Mutating a nanobody against a DUF1885 family protein

Target, from Bacillales Family X. Incertae Sedis (possibly one domain of the protein): MPKSAFVRWTPKGDETVDLATLKAALEAYREKLAKTGEQLGWDYAHYAFPYRIEEKEKDGLPYLELVGHDPVMYRRLLMTAQTVDGIGVVQITLPDDATQGDSNKANELARYLARHYQAELLLFNGRVQYFTVGKK

Starting nanobody: QVQLVESGGGLVQAGGSLRLSCAASGFTLSPFATYWYRQAPGKEREWVAAIDSLVDSTEYADSVKGRFTISRDNAKNTVYLQMNSLKPEDTAVYYCYVLAARRYWGQGTQVTVSA

This is the structural model for those sequences.
Amino acid sequence: MPKSAFVRWTPKGDETVDLATLKAALEAYREKLAKTGEQLGWDYAHYAFPYRIEEKEKDGLPYLELVGHDPVMYRRLLMTAQTVDGIGVVQITLPDDATQGDSNKANELARYLARHYQAELLLFNGRVQYFTVGKK
Amino acid sequence: QVQLVESGGGLVQAGGSLRLSCAASGFTLSPFATYWYRQAPGKEREWVAAIDSLVDSTEYADSVKGRFTISRDNAKNTVYLQMNSLKPEDTAVYYCYVLAARRYWGQGTQVTVSA
């Protein structure tokens, strides 16, 4: 059975919760990693974010598939974004064929997205973490 | 307004079949895992089946494996539980459950299996 983590927050008044804004957040993360790589003198982003981002659709629902560059170590992750009951929800899914590497990176990405959205994070193990700095 | 509504319950003889429906409104069901639970009188609520719609992975409790099939129709925003070879011990109120922004439960549908 696949496992999912959830990044949940109350969107700001005109904030859009969709696949395009999620992809932009992931690309911003990759850019931060690339800047770290320039300081280190090697392609750090390639190894720290070991996926290419593909836009896909299933039954009318757009989703992102993060496809591993090295499928032995990193196969894939799935992500969706929508608003439910006025709550922004990013769902990160480890499919049944996910590797341990995918699991480790999914946890890293989940925490990044939770910080990015200043959100509540429901982890893959059912624990909850809060990234709502100074907020109630 | 988010709502889950179960239907399709009723009285059936042992060996018979029923198809339960869980219709969702107020959100798109398809990215979220959907679960069926049941509760017999005087017993704790127990998990029956699950479907993860994005990858179409399904899982069943041992007590129903091979007899029950969970499925989804995304166009109708509905999850089904096909229950075959029903036994008196399957008698319960059946609930659908979704974990999304919050934990959402339906109101339940009664299934009664007579000997």

The site is mostly a face of target strands, mixing hydrophobic residues (F6, L61, Y63, L78, V84, I87, L122) with polar and charged ones (R8, K58, T80, Q82, Q91). Loops add M1, D59, D85 and P95. Numbering runs sequentially along each chain, with no antibody scheme. Every structure and binding effect here comes from computer modelling, with nothing measured. Each trial is compared with the working design, meaning the best so far.

1. Y104H changes a CDR3 tyrosine that only grazes target V84 and D85. It is predicted to diminish binding sharply, and the nanobody no longer docks convincingly. Such light contact does not explain the loss, though the tyrosine may support the loop itself.

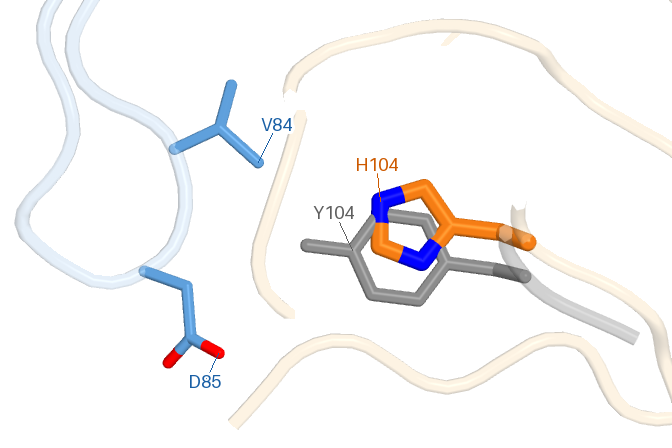
Y104H beside target V84 and D85, with the old side chain gray, the new one orange and target residues blue. Only one of the repeated predictions is pictured each time, with dashes for its possible hydrogen bonds; the text counts only contacts that most of the models share.

2. L54N replaces a CDR2 leucine resting against target Y63, L78 and T80. The mutation is predicted to diminish binding greatly. No reliable placement emerges, probably because a polar amide is a poor partner for this largely hydrophobic patch.

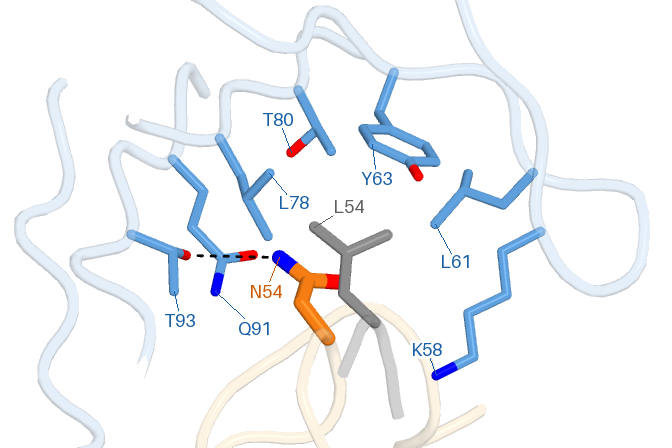
L54N among target Y63, L78, T80 and their neighbors.

3. L54V puts a shorter hydrophobic residue at the same contact with target Y63, L78 and T80. This is predicted to diminish binding severely, leaving the complex uncertain. Hydrophobicity alone seems insufficient, so leucine's reach and shape likely matter.

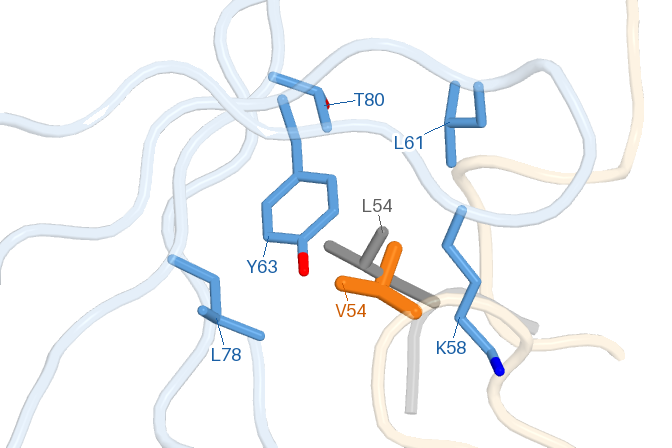
L54V with target Y63, L78 and T80.

4. V55G removes a CDR2 side chain that leans on target P2. Binding is predicted to diminish steeply, with no dependable binding mode. Glycine gives up a nonpolar contact and may also loosen the loop carrying binder L54.

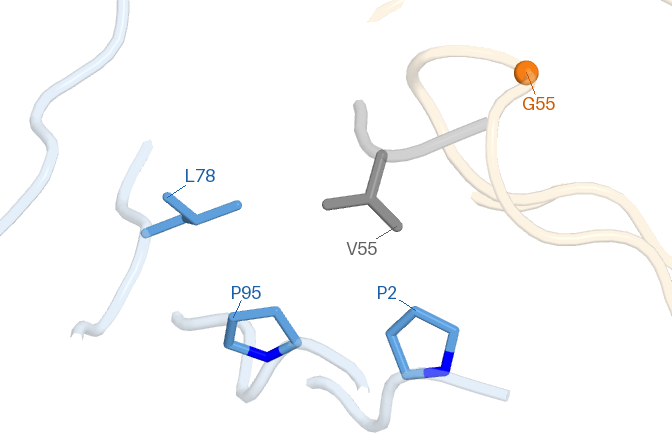
V55G laid onto the earlier design's pose, near target P2, L78 and P95.

5. D56N neutralizes the CDR2 aspartate that forms a salt bridge with target K58. The change is predicted to diminish binding markedly, and the docking becomes unreliable. Asparagine is nearly the same size, which points to the negative charge as the important feature.

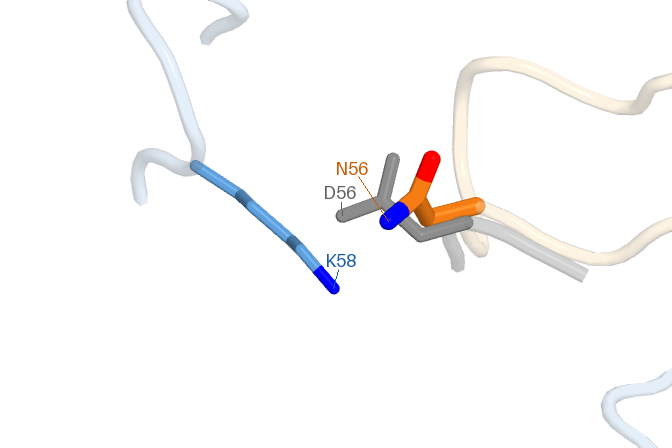
D56N next to target K58.

6. S53Y enlarges a CDR2 serine that just brushes target K58. It is predicted to boost binding and joins the working design. Y53 lies against target K58 and D59, with a backbone hydrogen bond to K58 and another hydrogen bond to D59. Binder S30 also gains contact with target L61, and P31 with Q82. The ring probably covers surface that serine cannot reach while still allowing polar bonding.

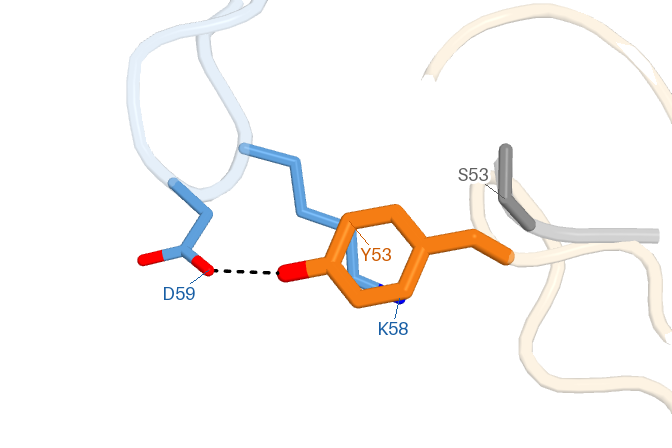
S53Y with target K58 and D59.

7. P31R alters a CDR1 proline that sits against target L61, T80 and Q82 and makes a backbone hydrogen bond to Q91. Arginine is predicted to diminish binding drastically. No trustworthy complex results, suggesting that a long, charged side chain cannot stand in for the compact, rigid ring.

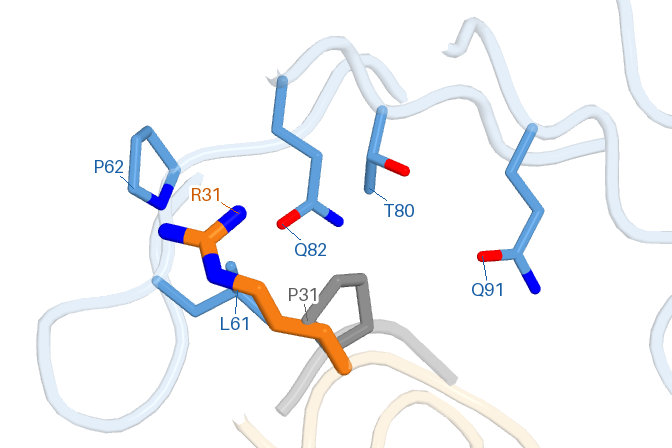
P31R amid target L61, T80, Q82 and Q91.

8. A101P changes a CDR3 alanine that touches target V84 and I87 and has a backbone hydrogen bond to R8. Here binding is predicted to diminish. Proline keeps the bond but contacts F6, R8 and V89 instead, while binder P31 loses target Q82. The ring seems to shift the loop away from its original hydrophobic partners.

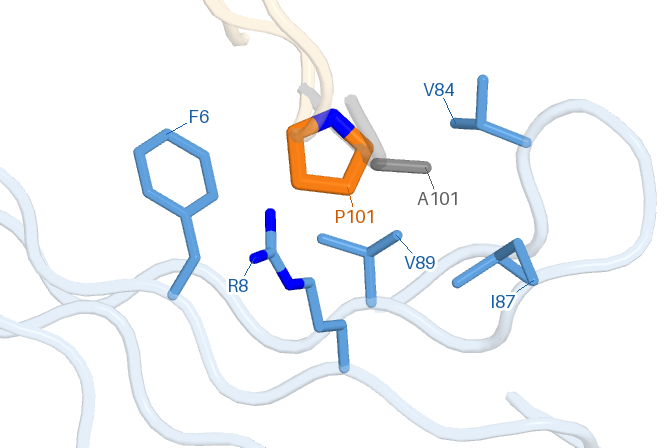
A101P with target F6, R8, V84, I87 and V89.

9. S30P replaces the CDR1 serine touching target L61. The mutation is predicted to boost binding and is carried forward. P30 itself only skims L61 and Q82. Binder Y53 gains contact with L61 and trades its earlier backbone bond for one to the backbone of K58, while binder R72 comes close to the like-charged K58. With so little direct contact, proline may help by stiffening CDR1.

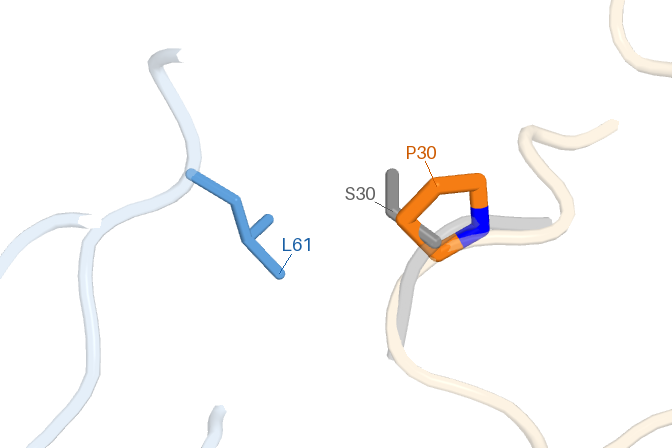
S30P beside target L61.

10. V55G is tried on the updated working design, where the valine touches target P2 and P95. It is predicted to diminish binding heavily, again without a credible docked arrangement. The two adopted mutations apparently cannot make up for the missing side chain or the added flexibility.

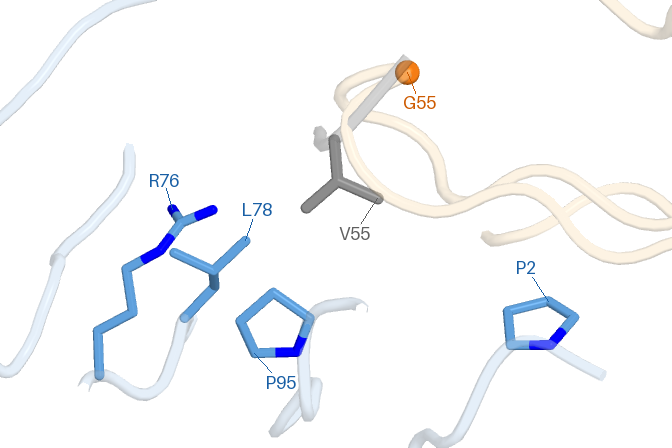
V55G near target P2, L78 and P95.

11. P31N puts a small amide in place of the proline contacting target L61, T80 and Q82. Binding is predicted to diminish substantially. N31 keeps L61 and Q82 and hydrogen bonds to Q82, but loses T80, and the contacts of binder Y53 shift. Together with P31R, this suggests that proline's shape and fixed backbone count for more than added polar groups.

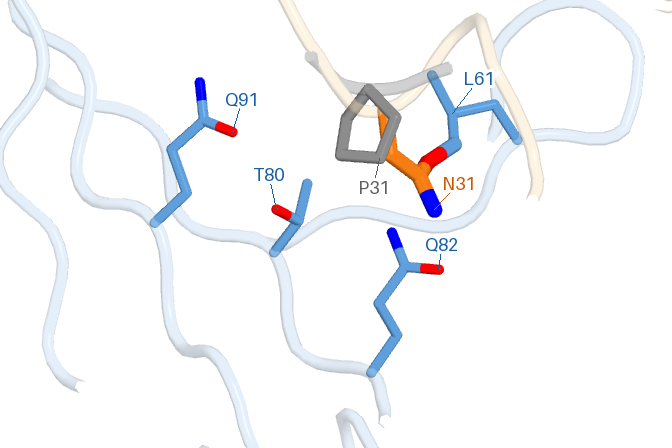
P31N with target L61, T80, Q82 and Q91.

12. A101Y brings a large ring to the alanine that touches target V84 and I87 and bonds to R8 through its backbone. This is predicted to diminish binding greatly. Y101 contacts R8, V84 and V89, and binder R103 gains a hydrogen bond to the backbone of target G126. However, binder V2, F27 and P31 lose target D85, V84 and Q82, respectively. The bulk probably pries neighboring contacts apart.

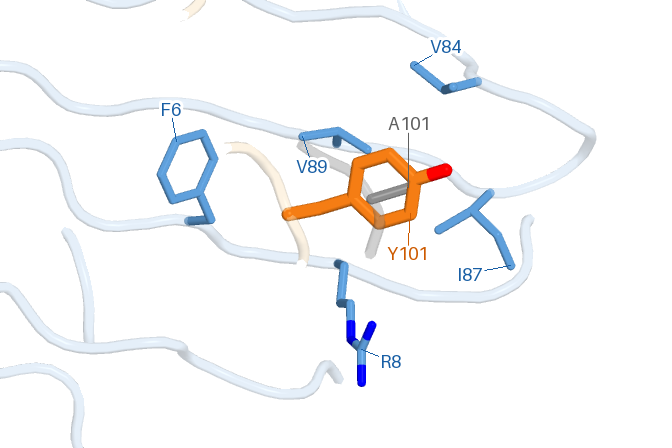
A101Y among target F6, R8, V84, I87 and V89.

13. L99E places a charge where a CDR3 leucine rests on target F6 and L122. Glutamate is predicted to boost binding, so it enters the working design. E99 keeps both contacts and adds a salt bridge to target R8, whose backbone hydrogen bond with the binder moves from A101 to A100. Glutamate likely suits this spot because its methylene groups can cover hydrophobic surface while its tip pairs with arginine.

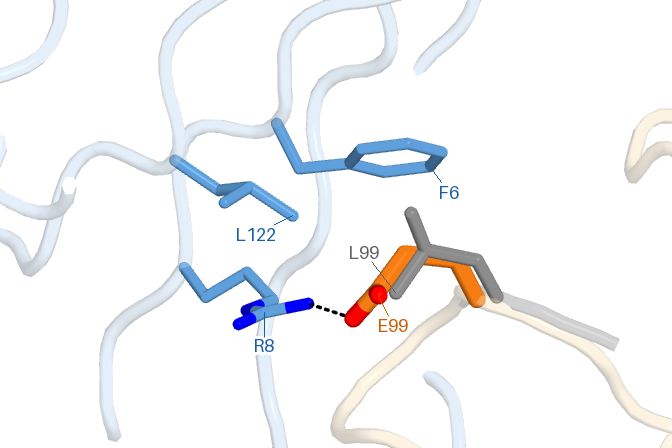
L99E with target F6, R8 and L122.

14. A101P is now tested alongside E99, with the alanine touching target V84 and I87. It is predicted to diminish binding sharply. Proline retains only V84. Binder E99 loses target F6 to A100 and takes over its backbone bond to R8, R102 picks up I87, and P31 loses Q82. As before, proline appears to reshape a loop that fits better with alanine.

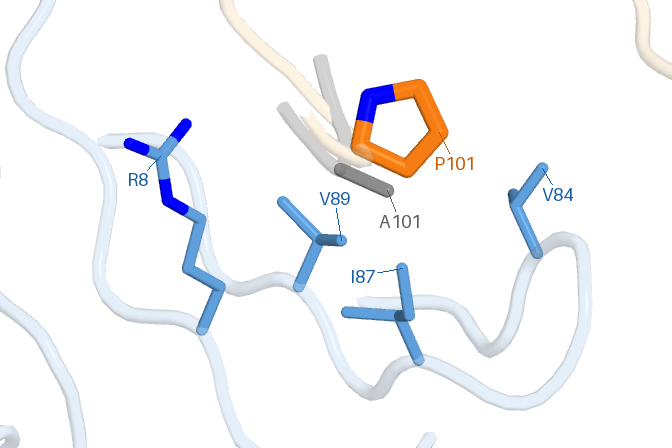
A101P near target R8, V84, I87 and V89.

15. A50L enlarges a CDR2 alanine that by now has no consistent target contact. It is predicted to leave binding about unchanged and is not kept. L50 reaches target M1, but touching a probably mobile chain end may be worth little.

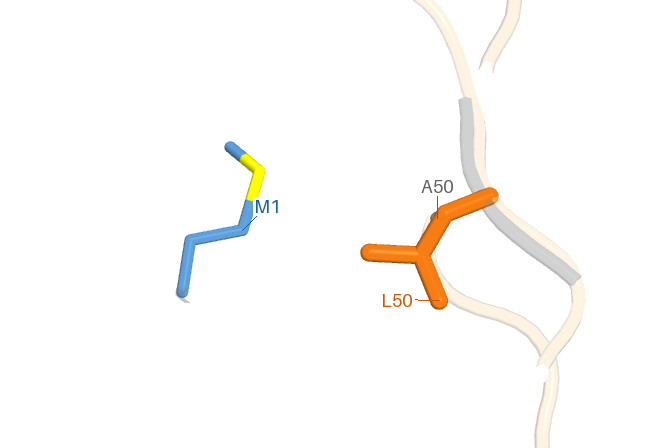
A50L beside target M1.

16. F32D replaces the CDR1 ring lying against target F6, Q82 and V84. Aspartate is predicted to diminish binding severely. D32 leaves those partners and hydrogen bonds to S4 and Q91, while binder P31 loses its Q82 contact and its backbone bond to Q91. The new polar bonds probably cannot repay the lost aromatic packing.

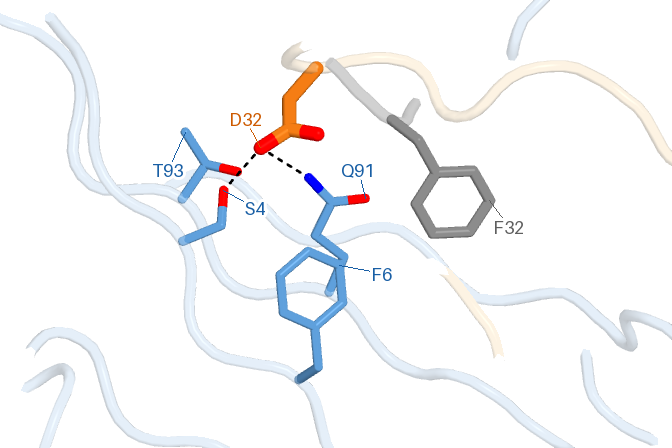
F32D near target S4, F6 and Q91, with the old binder laid onto the new pose.

The best design overall is S30P+S53Y+L99E, from trial 13. Its interface is modelled with confidence, and it is predicted to bind far better than the starting nanobody.

Final sequence: QVQLVESGGGLVQAGGSLRLSCAASGFTLPPFATYWYRQAPGKEREWVAAIDYLVDSTEYADSVKGRFTISRDNAKNTVYLQMNSLKPEDTAVYYCYVEAARRYWGQGTQVTVSA

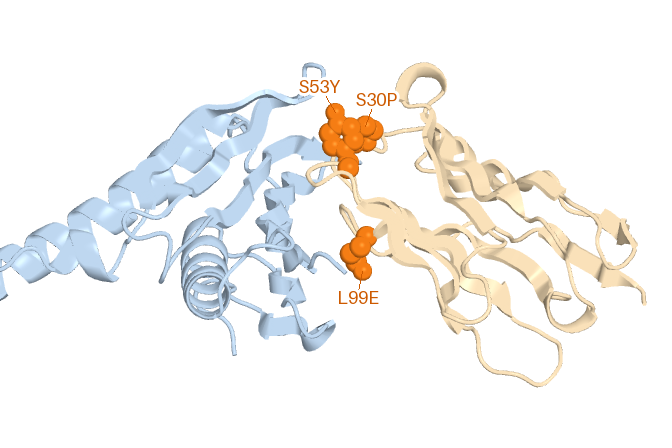
The final complex, with the target pale blue, the binder pale orange and the side chains that differ from the start as orange spheres.

For this target, the predictions favor closely fitted nonpolar side chains on the strand face. These are binder P31 against target L61, T80 and Q82, aromatic F32 against F6 and V84, leucine at 54 against Y63 and L78, and a small alanine at 101 against V84 and I87. They also favor acids facing the target's basic residues, with binder D56 at K58 and E99 at R8. Binder Y53 adds a ring that can hydrogen bond at target K58 and D59, V55 covers target P95, and P30 probably steadies CDR1.

The changes to avoid are polar replacements at binder 31, 32 and 54, shorter side chains at 54 and 55, loss of the charge at 56, proline or bulk at 101, and histidine in place of Y104. New contacts alone are a poor guide, since several variants gain hydrogen bonds yet are predicted to bind much more weakly.